Scientist: The target is an alpha/beta fold hydrolase from Bacteroidota, and the binder is an antibody Fv. Numbering runs sequentially along each chain as shown.
Target: MEYKEFNHIKCFVNGIRLHVRMAGDGQPVLLMHGWLGTSYSWRHVAPKLVAAGYRVICPDMRGNGDSDKPLHGYDGLSLVEDMRQMLPQLGVTGKVHAAGWIMGQYGWS
Starting template, VH and VL: VH: QVQLQESGPGLVKPSETLSLTCAVSGYSIIDFVLWGWIRQPPGKGLEWIGSILHFGITFYNPSLKSRVTISVDTSKNQFSLKLSSVTAADTAVYYCAGLGDEGALFDNWGQGTLVTVSS VL: QSVLTQPPSVSAAPGQKVTISCSGSSSNIGDNEVSWYQQLPGTAPKKLIYDNSNRPSGIPDRFSGSKSGTSATLGITGLQTGDEADYYCGTLGAKLIVVFGGGTKLEIK

This is the structural model for those sequences.
């Protein structure tokens, strides 16, 4: 599977709309791009993770890519809340594989 | 432009653990997709050791997997390699490398550091 | 022991053309993008080609790459003495396994 074949999903979360690229079946992995990126940063890696048996979820974080770009809400708690509201809408109700708190990485950046 | 620099002991005794750190500058480690370690024995080819996503998921060369640990410390903008139970066969130049969002494979490499395994 | 097979060496005169082959399988070259690296003596590898045929900024068009089936080829035209180096092919495959070819030494005679 190539990245261009990943699903495009819109989630309304925390007062904004997020664009999400997603593919695969299996244990969910949330791939959050860095401050200057978009979900496109994962285009070479995400398909290989799908081939490894993961369900791969690549949001455009708030203010990036095809997601809404509000003036506020770029603190770590707001970014965590975005992800907390997004994941159930994508059918992720249990443990995310990188639940070594990927959200914390954004919070300490 | 990202810059990578390997550091660590140049001499390691057999059976001990080889430990290296890659310091990343010019970019935050979370801005890259994948970070990796590659080695090259003197006069030989490149051998991939393993890679890490910035949030901690690791992938290892199956031939080395039982002896390899790769980790990331985002607060220091560094990632590290530990290779346990070393022998003379582990003597090599060790490179760290990063995969940015334009590349399909490692596009930024450190200068490399020679590690010799000897008594 | 290299998964990707390259000739150990090739040689040519200045101004001539050379090709360097990289042979693999469906699980590496067949299904995945091929990259090529130049390693000048005493230096780290430098990316010449990615995504089978793309040149990074600053790489002259006399370097070219192609892929057919389970084989890839690096072409170098207008050979210069500064091209004397080791050349490696590489892939990022499924489960994010990285493999490199054994390397080809280019001699300019």
């Amino acid at each position: 599977m190539e990245y261009k074949e990943f699903n495009h999903i819109k989630c309304f979360v925390n007062g904004i709309r997020l664009h999400v690229r997603m593919a695969g079946d299996g244990q969910p992995v949330l791939l959050m791009h860095g401050w200057l990126g978009t979900s496109y940063s994962w285009r070479h890696v995400a398909p290989k993770l799908v081939a490894a048996g993961y369900r791969v979820i690549c949001p455009d974080m708030r203010g990036n890519g095809d997601s809404d770009k509000p003036l506020h809400g770029y603190d770590g708690l707001s970014l965590v809340e975005d992800m907390r509201q997004m994941l159930p809408q994508l059918g992720v109700t249990g443990k995310v594989h990188a639940a070594g708190w990927i959200m914390g990485q954004y919070g300490w950046s | 432009q990202v810059q990578l620099q390997e550091s660590g002991p140049g001499l390691v005794k057999p059976s001990e653990t080889l430990s290296l750190t890659c310091a990343v500058s010019g970019y935050s480690i979370i801005d890259f997709v994948l970070w990796g370690w590659i080695r090259q024995p003197p006069g030989k080819g490149l051998e991939w050791i393993g890679s890490i996503l910035h949030f901690g998921i690791t992938f290892y060369n199956p031939s080395l997997k039982s002896r390899v640990t790769i980790s990331v410390d985002t607060s220091k903008n560094q990632f590290s390699l530990k290779l346990s139970s070393v022998t003379a066969a582990d003597t090599a130049v060790y490179y760290c490398a990063g995969l940015g969002d334009e590349g399909a494979l490692f596009d930024n490499w450190g200068q490399g550091t020679l590690v010799t395994v000897s008594s | 022991q290299s998964v990707l097979t390259q000739p150990p060496s090739v040689s040519a005169a200045p101004g001539q053309k050379v090709t360097i082959s990289c042979s693999g399988s469906s699980s590496n070259i067949g299904d995945n993008e091929v990259s090529w690296y130049q390693q000048l003596p005493g230096t780290a590898p430098k990316k010449l080609i990615y995504d089978n045929s793309n040149r990074p900024s600053g790489i002259p068009d006399r370097f070219s790459g192609s892929k057919s089936g389970t084989s890839a080829t690096l072409g170098i035209t207008g050979l210069q003495t500064g091209d004397e180096a080791d050349y490696y092919c590489g892939t990022l495959g499924a489960k994010l396994i990285v493999v490199f070819g054994g390397g080809t030494k280019l001699e300019i005679k």
The binding outcomes here rest on interface scores from predicted structures, so poses and verdicts alike are computed, not measured. Could you advise me whether VH G103S + VH A104F + VL G93W + VL L96Y weakens or strengthens the binder's grip on the target?

Colleague: It weakens it, by a wide margin in the prediction, so the template stays. In the template, VH A104 in CDR-H3 lies against the target's H44, and VL L96 in CDR-L3 nestles among the target's V45, K48 and L49. VH G103 and VL G93 make only light contact. The mutant has no reliable predicted placement, so its new contacts can't be read. Three bulky aromatic side chains may crowd the surface, but the four mutations can't be separated.

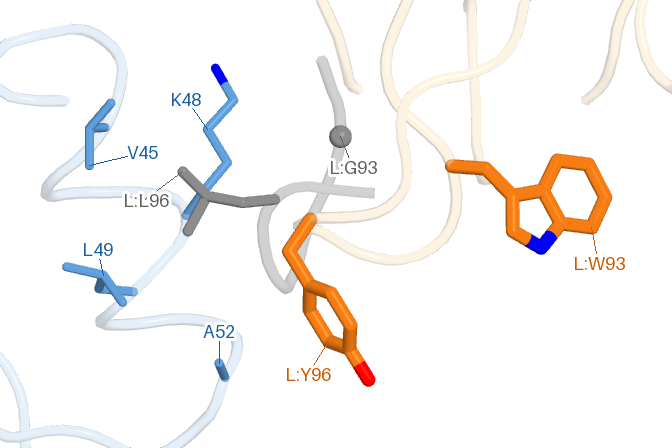
VL L96Y and VL G93W laid onto the earlier pose, with old side chains gray, new ones orange and target residues V45, K48, L49 and A52 blue. These views use one predicted model apiece and draw its polar contacts as dashes; the text follows the consensus of the predictions, so the two can differ.

Scientist: What is the net effect on binding when the template is altered to give the VL L92F mutant?

Colleague: A net loss in predicted binding, plain but not drastic, and the template is kept. VL L92 sits in CDR-L3 against the target's K48, and F92 rests on that same lysine. The contacts therefore don't explain the drop. As a lone mutation, though, it is a clean comparison: leucine is favored over phenylalanine here.

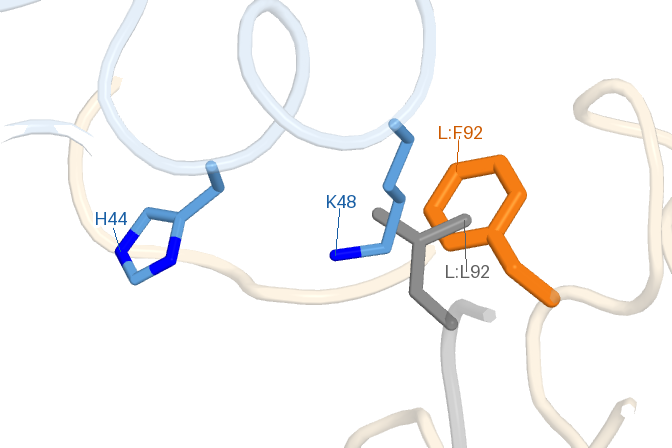
VL L92F beside target residues H44 and K48.

Scientist: Does VH L99N + VH D101Y strengthen or weaken the complex?

Colleague: It weakens it greatly, according to the prediction, and the template is unchanged. Both residues are in CDR-H3. VH D101 lies on the target's S41 and makes a backbone H-bond to the target's R43, while L99 lightly touches the target's V45. The mutant's pose can't be trusted. One likely problem is that Y101 replaces a small acid with a large neutral ring, but N99 could share the blame.

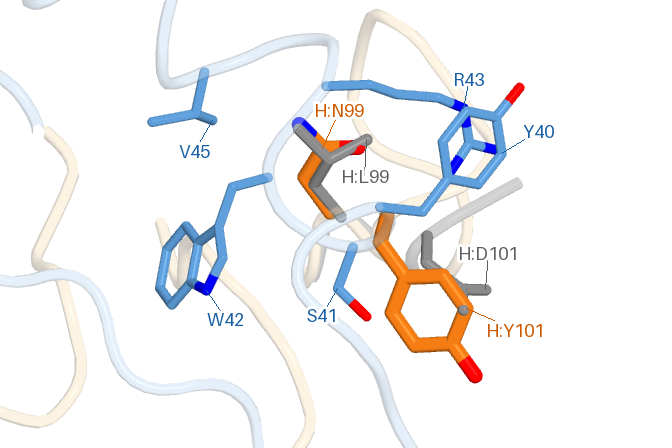
VH D101Y and VH L99N laid onto the earlier pose, near target residues Y40, S41, W42, R43 and V45.

Scientist: Does VH G103A improve binding, or is it a liability?

Colleague: It improves predicted binding by a plain margin, and the mutant becomes the template. G103 in CDR-H3 only grazes the target's H44, and A103 does the same. The contacts don't show where the gain comes from, but with a single mutation the credit belongs to this position.

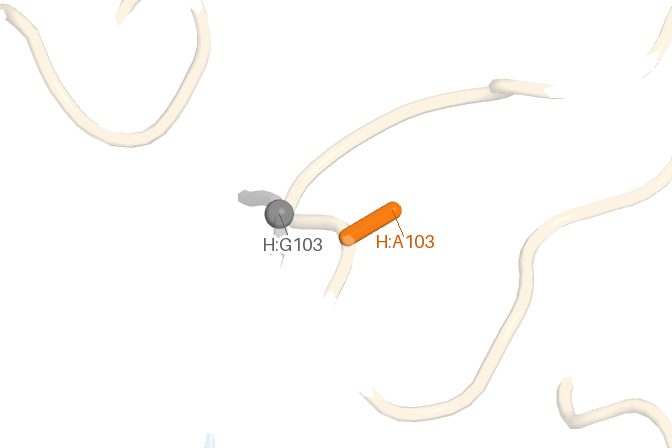
VH G103A, with no target residue close enough to be drawn.

Scientist: Will the target be bound less tightly after VH F32V + VH H54T + VH A104L + VL G93S?

Colleague: Yes, far less tightly, the prediction says, so the G103A template stands. In that template, VH F32 in CDR-H1 and VH H54 in CDR-H2 have no steady target contact, VL G93 only brushes the target's K48, and VH A104 packs against the target's H44. The mutant gives no dependable pose. Leucine may be too large for the A104 site, though any of the four mutations could contribute.

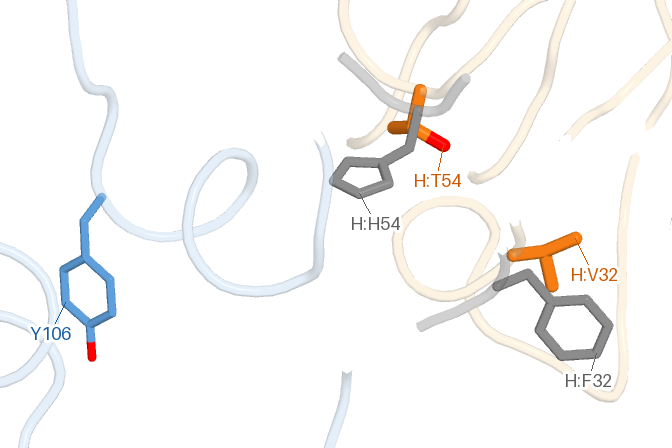
VH H54T and VH F32V near target residue Y106.

Scientist: Tell me what VH I30S + VH D101E + VH A104G + VL G93M does to affinity for the target.

Colleague: It leaves predicted affinity about the same, so the template isn't replaced. E101 keeps an H-bond to the target's S41, adds one to the backbone of the target's G34, and reaches the target's H33 and W42, but the backbone H-bond to the target's R43 goes. G104 loses most of alanine's contact with the target's H44. S30 gains a backbone-to-backbone H-bond with the target's G100, and M93 touches the target's K48 as lightly as glycine did. Gains and losses may offset each other.

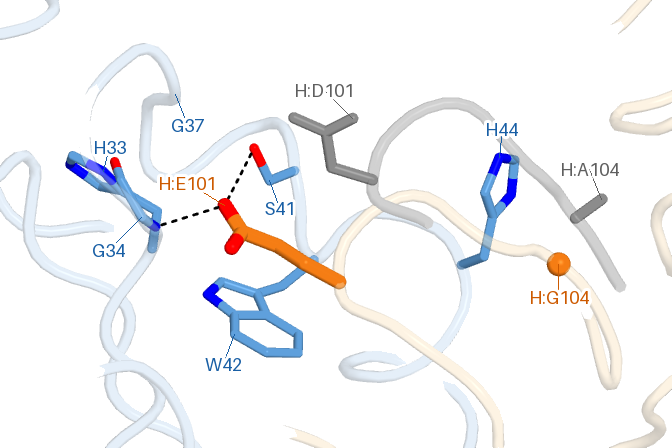
VH D101E and VH A104G near target residues H33, G34, G37, S41, W42 and H44.

Scientist: Does VH F32Y + VH G56P + VL N32L + VL G93L weaken or strengthen the grip on the target?

Colleague: It weakens it, by a plain margin in the prediction, and the template holds. These are peripheral positions: VH F32 has no steady contact before or after, and VL N32 and VL G93 only skim the target's K48, as do their leucine replacements. VH P56 loses a faint touch on the target's H97. The contacts don't account for the loss.

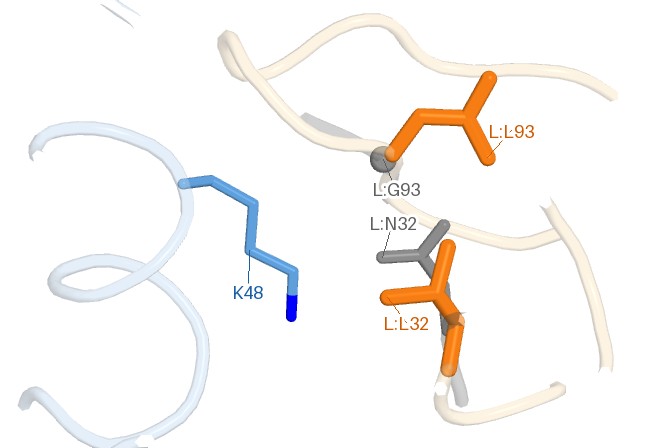
VL N32L and VL G93L near target residue K48.

Scientist: What is the net effect of VH I57R + VH D101E?

Colleague: A large net gain in predicted binding, and this mutant is the new template. VH I57 in CDR-H2 packs on the target's V29, Y54 and H97; R57 gives that up for an H-bond to the target's Y54. E101 again bonds to the target's S41 and the backbone of its G34. VH I30 and D31 also gain contacts around the target's G100, while VL K95 and L96 lose some. Longer polar side chains may reach partners the old ones couldn't, but the pair can't be split.

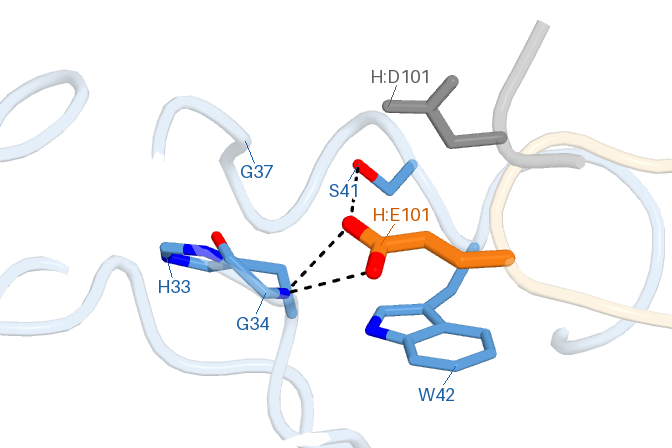
VH D101E near target residues H33, G34, G37, S41 and W42.

Scientist: Does VH R57L strengthen or weaken the complex?

Colleague: It weakens it in the prediction, by a plain margin, so R57 stays in the template. L57 swaps the H-bond to the target's Y54 for packing on the target's Y54 and H97, and the whole pose shifts. VH D31 now bonds to the backbone of the target's W35, but the contacts near the target's G100 vanish. Losing a polar partner for Y54 is a plausible cause.

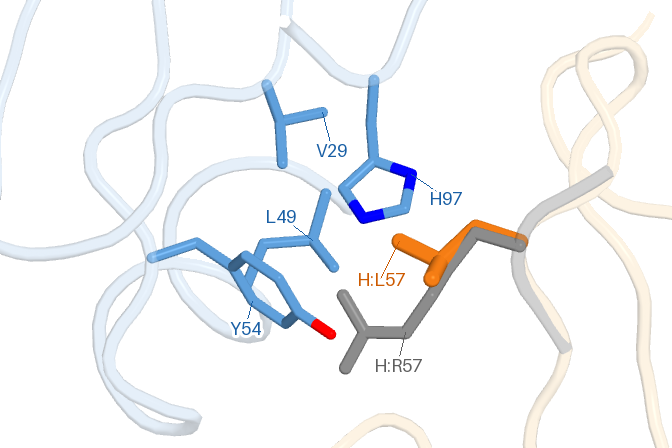
VH R57L, with the old binder laid onto the new pose, near target residues V29, L49, Y54 and H97.

Scientist: Does VH I30H + VL L92G improve binding, or is it a liability?

Colleague: It's a serious liability as predicted, and the template stays. H30 in CDR-H1 keeps the backbone H-bond with the target's G100 but loses packing on the target's M103. G92 has no side chain to cover the target's K48, and the salt bridge from VL E33 to that lysine disappears too. Lost nonpolar cover at both sites may matter; the shares are unknown.

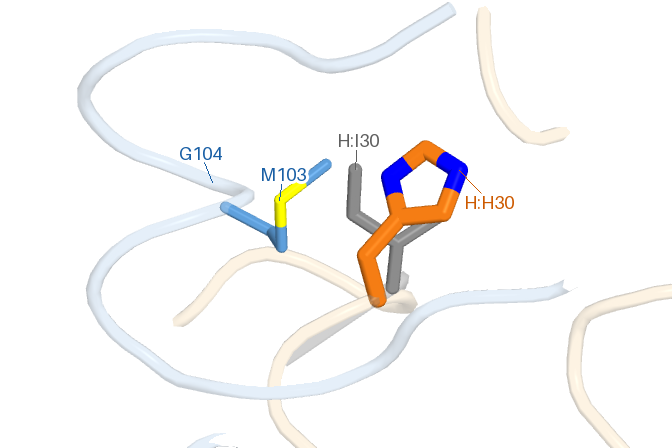
VH I30H near target residues M103 and G104.

Scientist: Will the target be bound less tightly after VH I30S + VH R57L + VH E102A + VL G93M?

Colleague: Yes, far less tightly by prediction, and the template is kept. R57L alone is already a plain loss. Here VH E102 in CDR-H3 also gives up its salt bridge with the target's R43 and its H-bonds to the target's S41, leaving A102 a mere touch. S30 loses the target's M103. Removing a negative charge opposite R43 is a likely contributor, though not an isolated one.

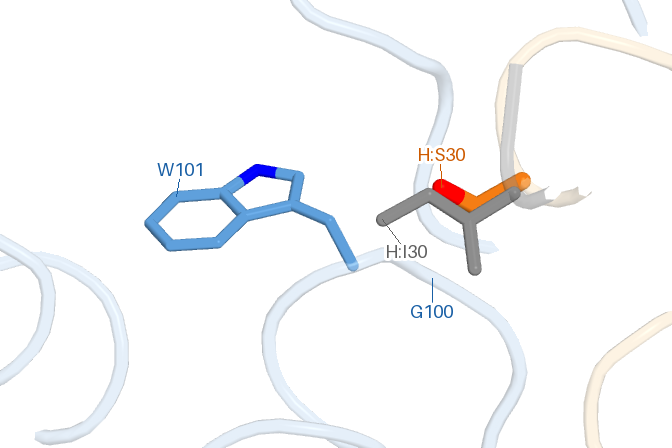
VH I30S, with the old binder laid onto the new pose, near target residues G100 and W101.

Scientist: And what does VH D31V + VH V33I + VH L99M + VL G93E do to affinity?

Colleague: It leaves it about where it was, as predicted, so the template doesn't change. V31 loses the H-bond to the backbone of the target's G104 but gains a backbone-to-backbone one with the target's G100. I33 trades the target's W42 for its A99 and keeps V45. M99 still packs on V45, and E93 barely reaches the target's K48. These are mostly like-for-like exchanges, which may be why little moves.

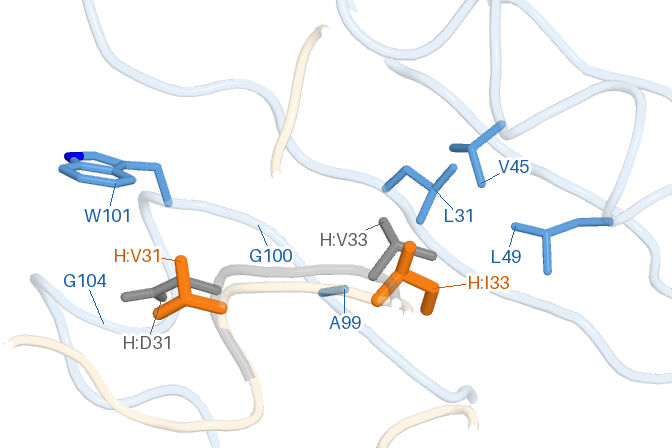
VH D31V and VH V33I near target residues L31, V45, L49, A99, G100, W101 and G104.

Scientist: Does VH H54Y weaken or strengthen the grip?

Colleague: Neither; the predicted grip is essentially unchanged, and H54 remains in the template. Y54 keeps the H-bond to the backbone of the target's A98 and adds packing on the target's H97, A98 and A99. The extra contact brings no clear predicted benefit by itself.

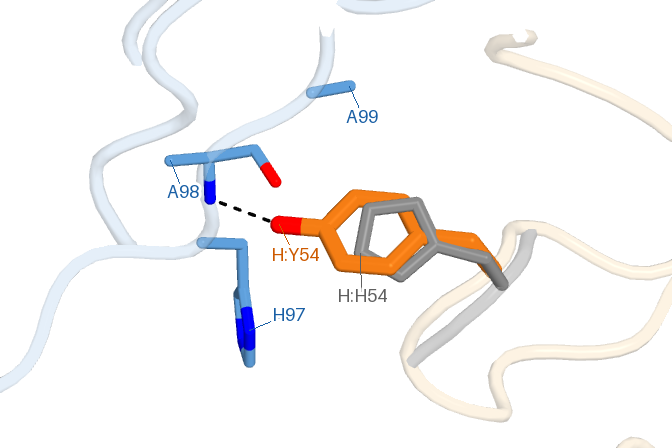
VH H54Y near target residues H97, A98 and A99.

Scientist: What is the net effect of VH H54Y + VH R57L + VL E33L + VL G93M?

Colleague: A net gain in predicted binding, of plain size, and this mutant becomes the template. The pose shifts: Y54 now bonds to the backbone of the target's M32 and packs on its W42 and A99, while L57 packs on the target's Y54 and H97. VH D31 bonds to the backbone of the target's W35. The cost includes VL E33's salt bridge with the target's K48. Alone, H54Y is neutral and R57L harmful, so the benefit depends on the combination, perhaps through more nonpolar packing in the new pose.

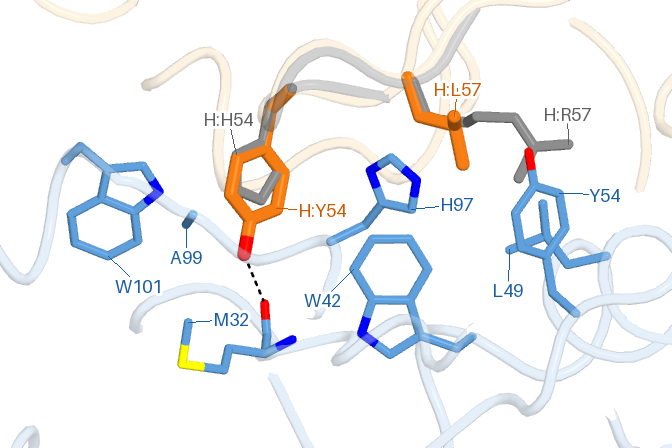
VH H54Y and VH R57L, with the old binder laid onto the new pose, near target residues M32, W42, L49, Y54, H97, A99 and W101.

Scientist: Does VH Y54R + VH E102D strengthen or weaken the complex?

Colleague: It weakens it greatly in the prediction, so the template stays. R54 keeps Y54's listed contacts, and D102 even forms a salt bridge with the target's R43, though its backbone H-bond there goes. Elsewhere, VH D31 loses the target's W35 and VH V33 its S41. Trading an aromatic ring for a charged chain beside W42 may hurt, but the contacts don't settle it.

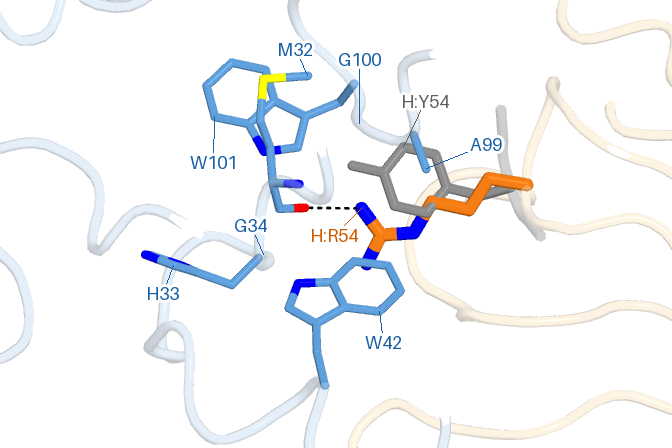
VH Y54R near target residues M32, H33, G34, W42, A99, G100 and W101.

Scientist: Is VH V33Y + VH F59I + VL M93G + VL L96Y an improvement or a liability?

Colleague: A severe liability by prediction, and the template is retained. VH V33 packs among the target's S41, W42 and V45, VH F59 covers the target's L49 and Y54, and VL L96 sits on its V45, K48 and L49. The mutant has no trustworthy pose. Tyrosines may be too bulky for the two snug aliphatic sites, but no single mutation can be blamed.

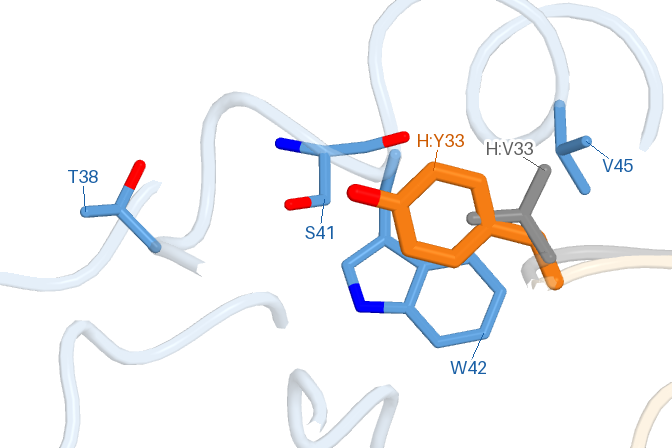
VH V33Y laid onto the earlier pose, near target residues T38, S41, W42 and V45.

Scientist: So which design is the overall best?

Colleague: The template that came from VH H54Y + VH R57L + VL E33L + VL G93M, predicted to be far better than the start. It also carries VH G103A and VH D101E.
Best design, VH and VL: VH: QVQLQESGPGLVKPSETLSLTCAVSGYSIIDFVLWGWIRQPPGKGLEWIGSILYFGLTFYNPSLKSRVTISVDTSKNQFSLKLSSVTAADTAVYYCAGLGEEAALFDNWGQGTLVTVSS VL: QSVLTQPPSVSAAPGQKVTISCSGSSSNIGDNLVSWYQQLPGTAPKKLIYDNSNRPSGIPDRFSGSKSGTSATLGITGLQTGDEADYYCGTLMAKLIVVFGGGTKLEIK

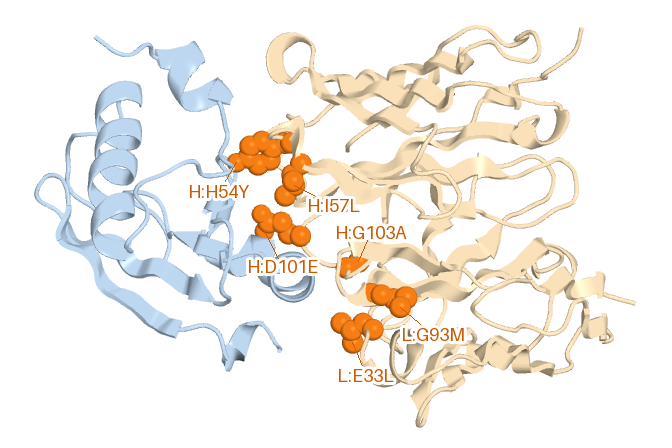
The whole final complex, target pale blue and binder pale orange, with side chains that differ from the start as orange spheres.

Scientist: What does this target want from a binder?

Colleague: The predictions favor a nonpolar core with polar anchors around it. VH V33 and VL L96 cover the target's V45 and should stay aliphatic; tyrosine at either appears only in mutants that fail badly. VL L92 suits the target's K48 better than phenylalanine does. VH F55 and F59 supply broad aromatic packing, though F55 is never tested.

In CDR-H3, keep acids at VH 101 and 102 facing the target's S41 and R43. Glutamate at 101 is in the best designs, and both changes at E102 come in mutants that lose heavily, though never alone. Alanine beats glycine at 103, and 104 looks best kept small, since phenylalanine and leucine occur there only in failures.

VH 54 and 57 depend on context: arginine at 57 beats leucine in one pose, yet leucine works beside Y54 in another. VL 93 touches little and is a poor place to look for gains. Above all, avoid crowding the snug sites with bulk or stripping the acids that face R43.